# Mutating a nanobody against a nitroreductase domain-containing protein

The nanobody covers a mixed surface on its target, a nitroreductase domain-containing protein. A proline-rich loop runs into a helix, strands expose aliphatic and aromatic side chains, and several charged residues complete the patch. All structures are generated by a model, and each mutation's effect on binding is computed from them rather than measured.

Target sequence: MTEPQLLAYSPAPAAQPAPPRGESREAVDLPRPMLDNDVPLMAALATRMSSREFAATPLPPATLGTMLWAADGINRPASGGRTAPSAHAFNEIDVYVALPAGVYRYDAPAHRLVLKHAVDARNLTGYQDFVGRAPLDLVYVVRTSAILDMPPRQRDMFSAIAAGAIAQNVSLYCAAAGIGTVVRCWIDHRLLADALRLNEDELPILAQTVGYRTGGTPSHA

Starting nanobody: QVQLVESGGGLVQPGGSLRLSCAASGFTLKFVYDNWVRQPPGKGLEWVSGINWDGSSTTYADSVEGRFTIIRDNDKKMVYLQMTSLKTEDTAVYYCARYDLAKLSGNFDHEGQGTQVTVSS

Backbone model:
Amino acid sequence: MTEPQLLAYSPAPAAQPAPPRGESREAVDLPRPMLDNDVPLMAALATRMSSREFAATPLPPATLGTMLWAADGINRPASGGRTAPSAHAFNEIDVYVALPAGVYRYDAPAHRLVLKHAVDARNLTGYQDFVGRAPLDLVYVVRTSAILDMPPRQRDMFSAIAAGAIAQNVSLYCAAAGIGTVVRCWIDHRLLADALRLNEDELPILAQTVGYRTGGTPSHA
Amino acid sequence: QVQLVESGGGLVQPGGSLRLSCAASGFTLKFVYDNWVRQPPGKGLEWVSGINWDGSSTTYADSVEGRFTIIRDNDKKMVYLQMTSLKTEDTAVYYCARYDLAKLSGNFDHEGQGTQVTVSS
């Protein structure tokens, strides 16, 4: 069998099918996080609340990048330390973003979005009517292979704590930025796994809707 | 380099209808979210509606939902905004704009001169 040098100029393969499950080759760098925040932490805590009525207005890309950095970005470059805590530094939670344009995974070391699936999957991230109206939904996905050495009950507990910490960082950022958000636990794992093109060792465990508020009644959760 | 050309504006009475068109040279079909934005007199840009690359997802500002319809024709490389039940508050210069994640500039990218819509009796 000859080495495919002679095949190197053969016709290109037929039109590529949809990308397979796993990481896409397509990625977009996010703008550097905007760290000039004039809202004190205690003011953000005092105003943080769940919101369930959203305008469809998209978040600006700079705001999206800053929010994702606040969620789980690198804030200590020398060590790779993250804004959100992770027990044992497993960093087992991936942050997915469902936008009208597609589904992306946040790549924290590179501060970029990696395209997973070029479809609008927002409606698949939850059951409430606001989920498909809001400009984006976040999905927190545990890589179960990263924590297999733990007993199953510890895996669930540590994953939930890690995801909750990320979600609360987003909630505090949103409060400081005048953006509405709500954390959601009632999700369809099978639909999300397909929409996000997840591997068998990846499990979505929490979602969070983000968008500018309309004039509806605020939630007290 | 993308060039966006808006057309179809004009003077209409309240309650009237109008269809705006956006032609794009270098139109990219994937990973692009095309939008209509408008600038009312003396005000800043205001997002109106958006549509994803295959037309399977459409979004609308609250102020226009139920009255405006965004439509994409990829064969003709066109995006349309069908406006009905027009109000004086809809008076603005309308631009088509592209939200392109590969070009993260903080605002919608629009390159055309826009098309004027004036709603008055």

Numbering is sequential along each chain and follows no antibody scheme. Each variant is compared with the parent sequence, the best design up to that point.

## S57N

Binder S57, in CDR2, packs against target D120 and hydrogen-bonds to it. With asparagine here, predicted affinity is lower. The variant has no reliable pose, so its contacts are unknown, but the larger amide may not fit where the hydroxyl meets the carboxylate.

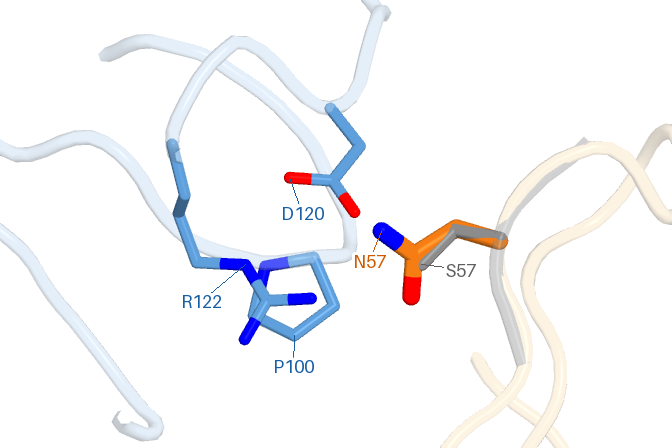
S57N overlaid on the parent pose, with the old side chain gray, the new one orange, and target P100, D120 and R122 blue. Throughout, dashed lines are the polar contacts of just the one model drawn; a bond that most other predictions lack is treated as absent in the text.

## S57E

Glutamate replaces the same serine, the partner of target D120. The mutation is predicted to be damaging, and the binding geometry is uncertain. Repulsion between carboxylates is plausible, although neutral asparagine also loses, so size or loss of the hydroxyl may be the common cause.

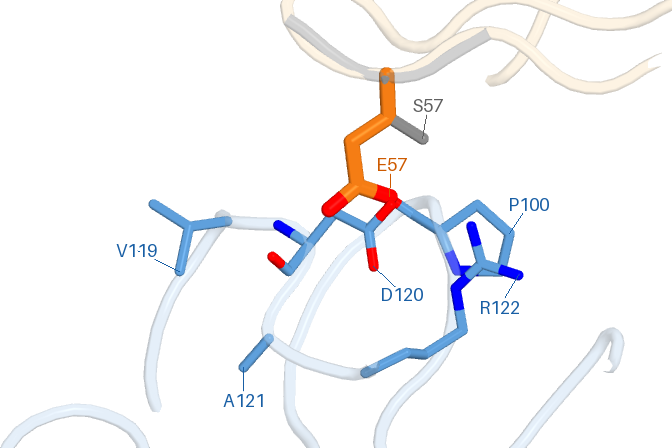
S57E overlaid on the parent pose, near target P100, V119, D120, A121 and R122.

## N52T

Binder N52, also in CDR2, only grazes target P100. Changing it to the β-branched threonine lowers predicted affinity. No trustworthy pose emerges, and so faint an original contact does not explain the loss.

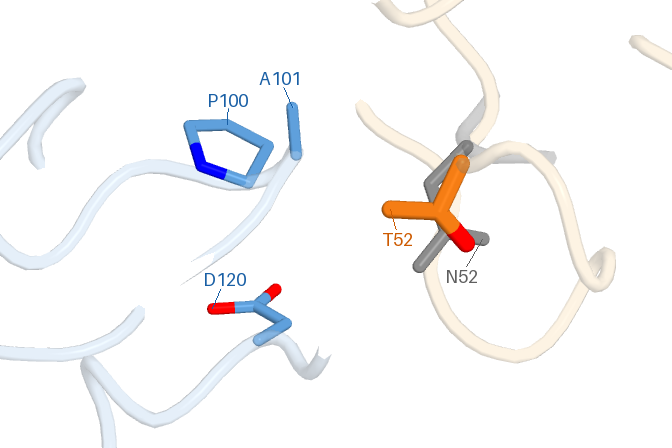
N52T beside target P100, A101 and D120.

## L101R

In CDR3, binder L101 rests against V28 and Y104 on the target's strands. Arginine in its place is predicted to be damaging. The complex cannot be modelled with confidence, but a long, charged side chain probably suits this hydrophobic patch poorly.

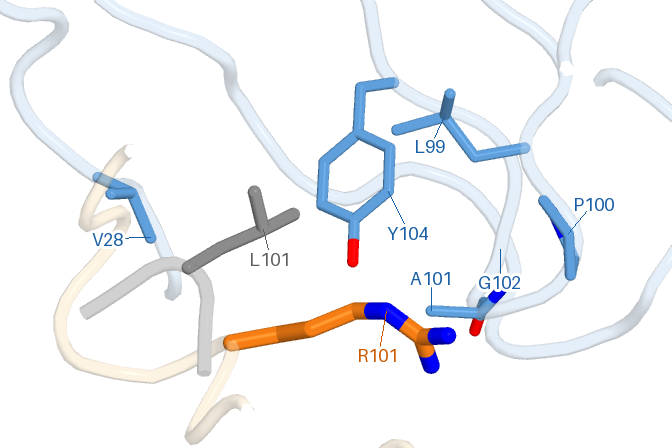
L101R placed on the parent pose, among target V28, L99, P100, A101, G102 and Y104.

## Y33N

Binder Y33, in CDR1, lies against target P100. Predicted affinity drops when it becomes asparagine, and the nanobody's placement is unclear. Aromatic rings pack well on proline, and a small amide likely cannot supply that broad face.

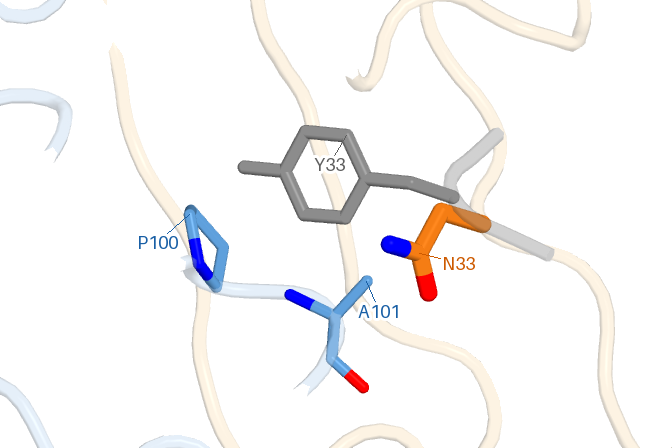
Y33N placed on the parent pose, next to target P100 and A101.

## N52W

Tryptophan puts a large ring where binder N52 brushes target P100. This variant has lower predicted affinity and no dependable pose. Crowding is possible, but the much smaller threonine also loses, so something particular to asparagine may matter.

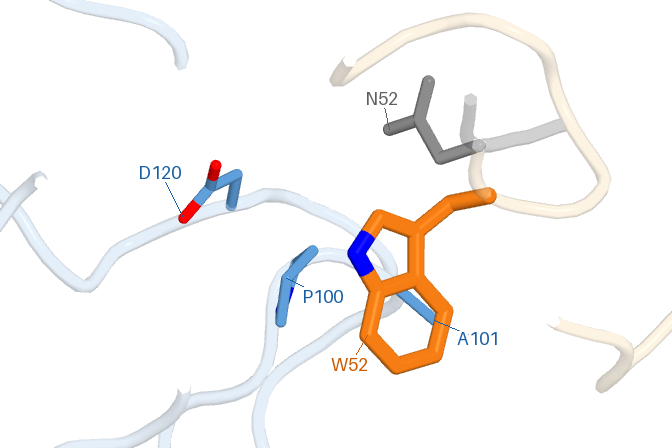
N52W with target P100, A101 and D120.

## F108M

Binder F108, late in CDR3, sits on P58 of the target's proline-rich loop. Substituting methionine is predicted to be damaging. Its contacts cannot be assigned, but since it is also hydrophobic, the result suggests that the flat, rigid ring is what suits the proline.

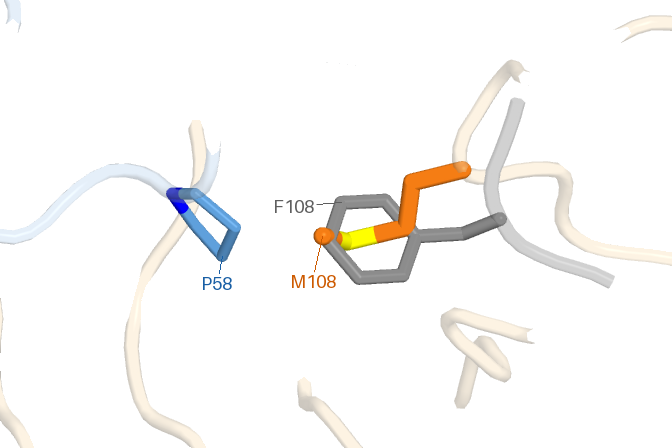
F108M next to target P58.

## L101N

Asparagine replaces the binder leucine that contacts target V28 and Y104. Predicted affinity is lower, and the pose is unresolved. Asparagine is close to leucine in size, so together with arginine it points to a need for nonpolar surface here.

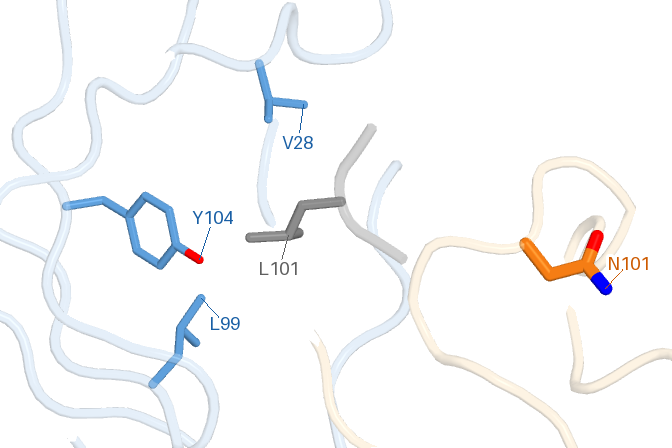
L101N superimposed on the parent pose, with target V28, L99 and Y104.

## G106Y

Binder G106, in CDR3, skims target P60, P61 and A62. Tyrosine here is predicted to be damaging, and yields no convincing complex. There may be no room for the ring, or the loop may depend on a backbone shape that glycine allows.

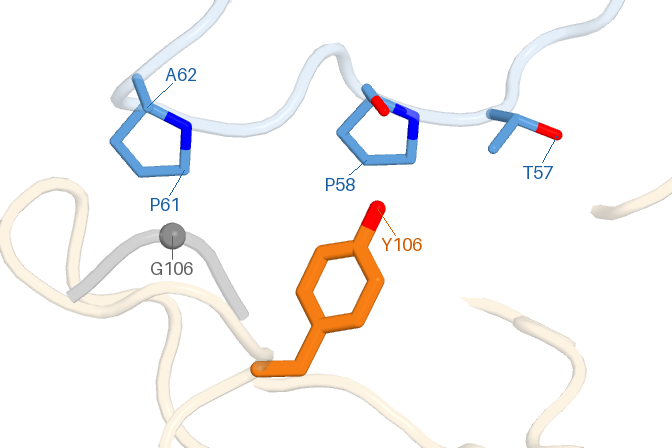
G106Y superimposed on the parent pose, with target T57, P58, P61 and A62.

## N52F

Phenylalanine takes the place of binder N52, at the fringe of target P100. Predicted affinity falls, and the arrangement of the chains is uncertain. Threonine, tryptophan and phenylalanine all lack the amide, which may shape CDR2 or offer a polar contact, though the starting contacts do not establish this. The starting design is still the parent sequence.

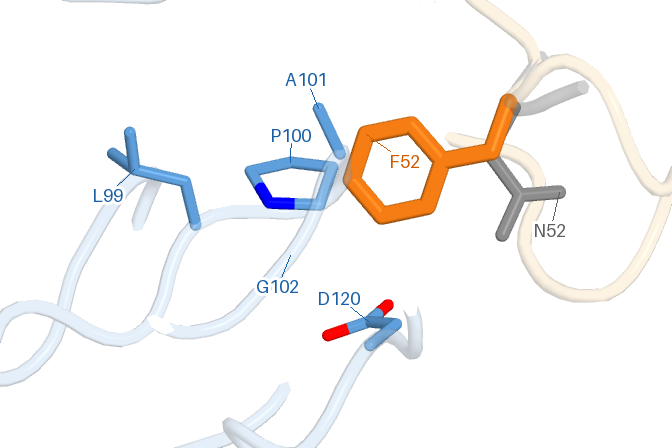
N52F overlaid on the parent pose, near target L99, P100, A101, G102 and D120.

## N107G

Binder N107, in CDR3, makes no consistent contact with the target. Removing its side chain is predicted to be advantageous, and N107G enters the parent sequence. The glycine lightly touches target P60 and P61. That is too little to explain the gain alone, but a smaller, more flexible residue may let CDR3 settle against the prolines.

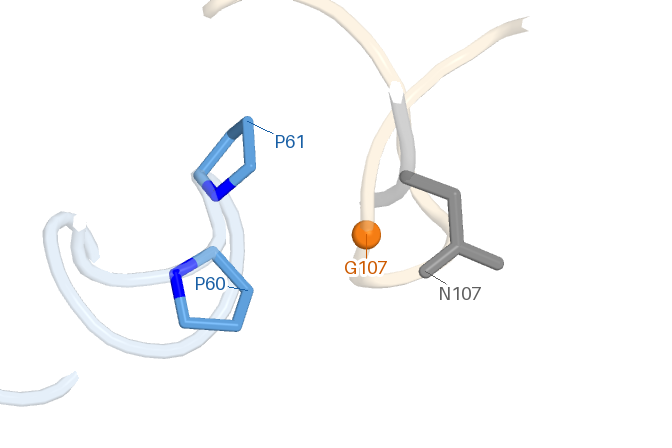
N107G beside target P60 and P61.

## T59N

Binder T59, just past the CDR2 loop, packs against target P100. With asparagine, predicted affinity is much higher, and T59N is carried forward alongside N107G.

N59 hydrogen-bonds to target R122. Elsewhere, binder N52 gains packing against target A101, while binder Y33 loses its contact with that residue. An amide oxygen is a good acceptor for arginine's guanidinium group, so the new bond is a likely source of the gain, although the nearby repacking may contribute.

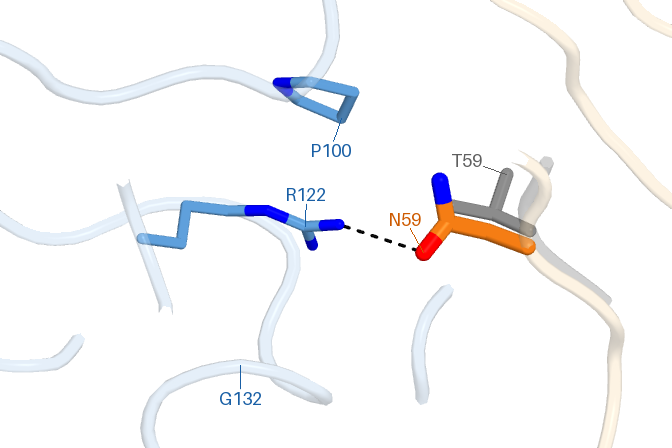
T59N with target P100, R122 and G132.

## K103S

Binder K103, in CDR3, makes only glancing contact with target P31, P61 and A62. Shortening it to serine raises predicted affinity, so K103S joins the parent sequence.

Serine touches the same residues just as lightly. The differences lie elsewhere: binder Y33 regains target A101, and binder F31 loses its packing against target A118. The local contacts do not account for the gain, which may come indirectly from shedding a long, charged side chain.

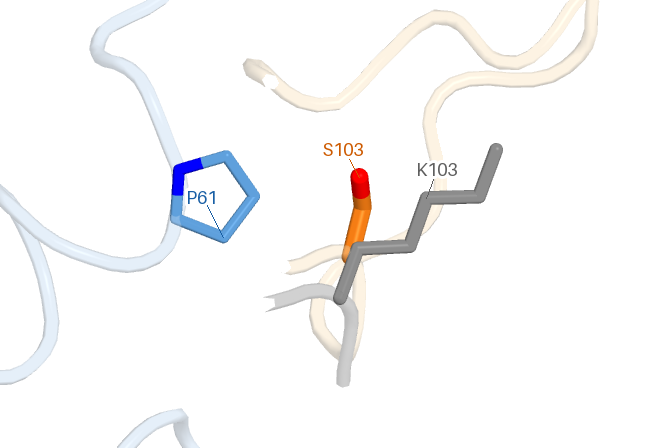
K103S next to target P61.

## S103Q

Glutamine lengthens the new binder serine, which sits at the edge of target P31, P61 and A62. The mutation is predicted to be damaging, so serine stays. The same faint contacts persist and offer no explanation. Since serine outperforms both charged lysine and neutral glutamine, length may matter more than charge.

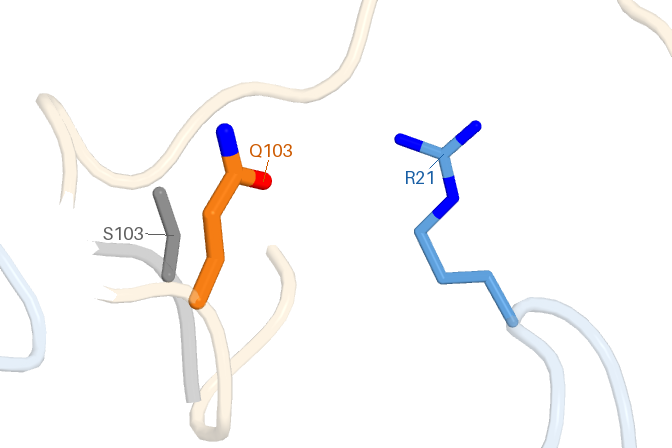
S103Q with the parent binder overlaid on the variant's pose, and target R21 drawn.

## The resulting design

The best design carries T59N, K103S and N107G. Its predicted affinity is much higher than that of the starting nanobody, and its interface is modelled with confidence.

Final nanobody: QVQLVESGGGLVQPGGSLRLSCAASGFTLKFVYDNWVRQPPGKGLEWVSGINWDGSSTNYADSVEGRFTIIRDNDKKMVYLQMTSLKTEDTAVYYCARYDLASLSGGFDHEGQGTQVTVSS

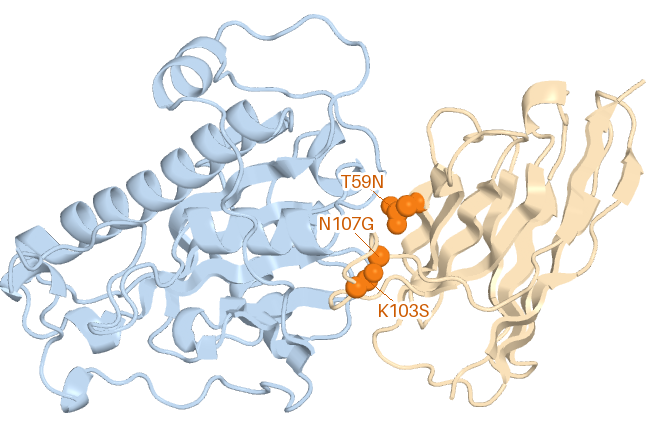
The whole complex, with the target pale blue, the binder pale orange, and the changes T59N, K103S and N107G as orange spheres.

## What this target wants from a binder

At the target's charged residues, the predictions favor well-matched polar partners. Binder S57 hydrogen-bonds to target D120, and binder N59, the mutation with the largest predicted gain, bonds to target R122. Binder D62 and E65 form salt bridges with target R133. The target's backbone is also used, with binder N52 bonding to that of P100 and binder W53 to that of A118.

On the prolines, the predictions favor aromatic rings. Binder Y33 covers target P100 and A101, and binder F108 covers target P58. Binder W47 lies along target A56 to P58, while binder Y99 packs against target P58 and P61 and bonds to the backbone of L59. On the strands, a hydrophobic side chain is preferred: binder L101 meets target V28, L99, Y104 and L113. Binder F31 adds packing on target E26 and L115, as binder L104 does on target P31. The roles of binder F31, W47, W53, D62, E65, Y99 and L104 rest on the modelled structure alone, since no variant changes them.

Where CDR3 only skims the target, the predictions favor small residues: serine at binder position 103 and glycine at 106 and 107. They argue against enlarging those positions, lengthening S57, making L101 polar, removing the rings of Y33 or F108, or trading N52 for threonine or an aromatic residue.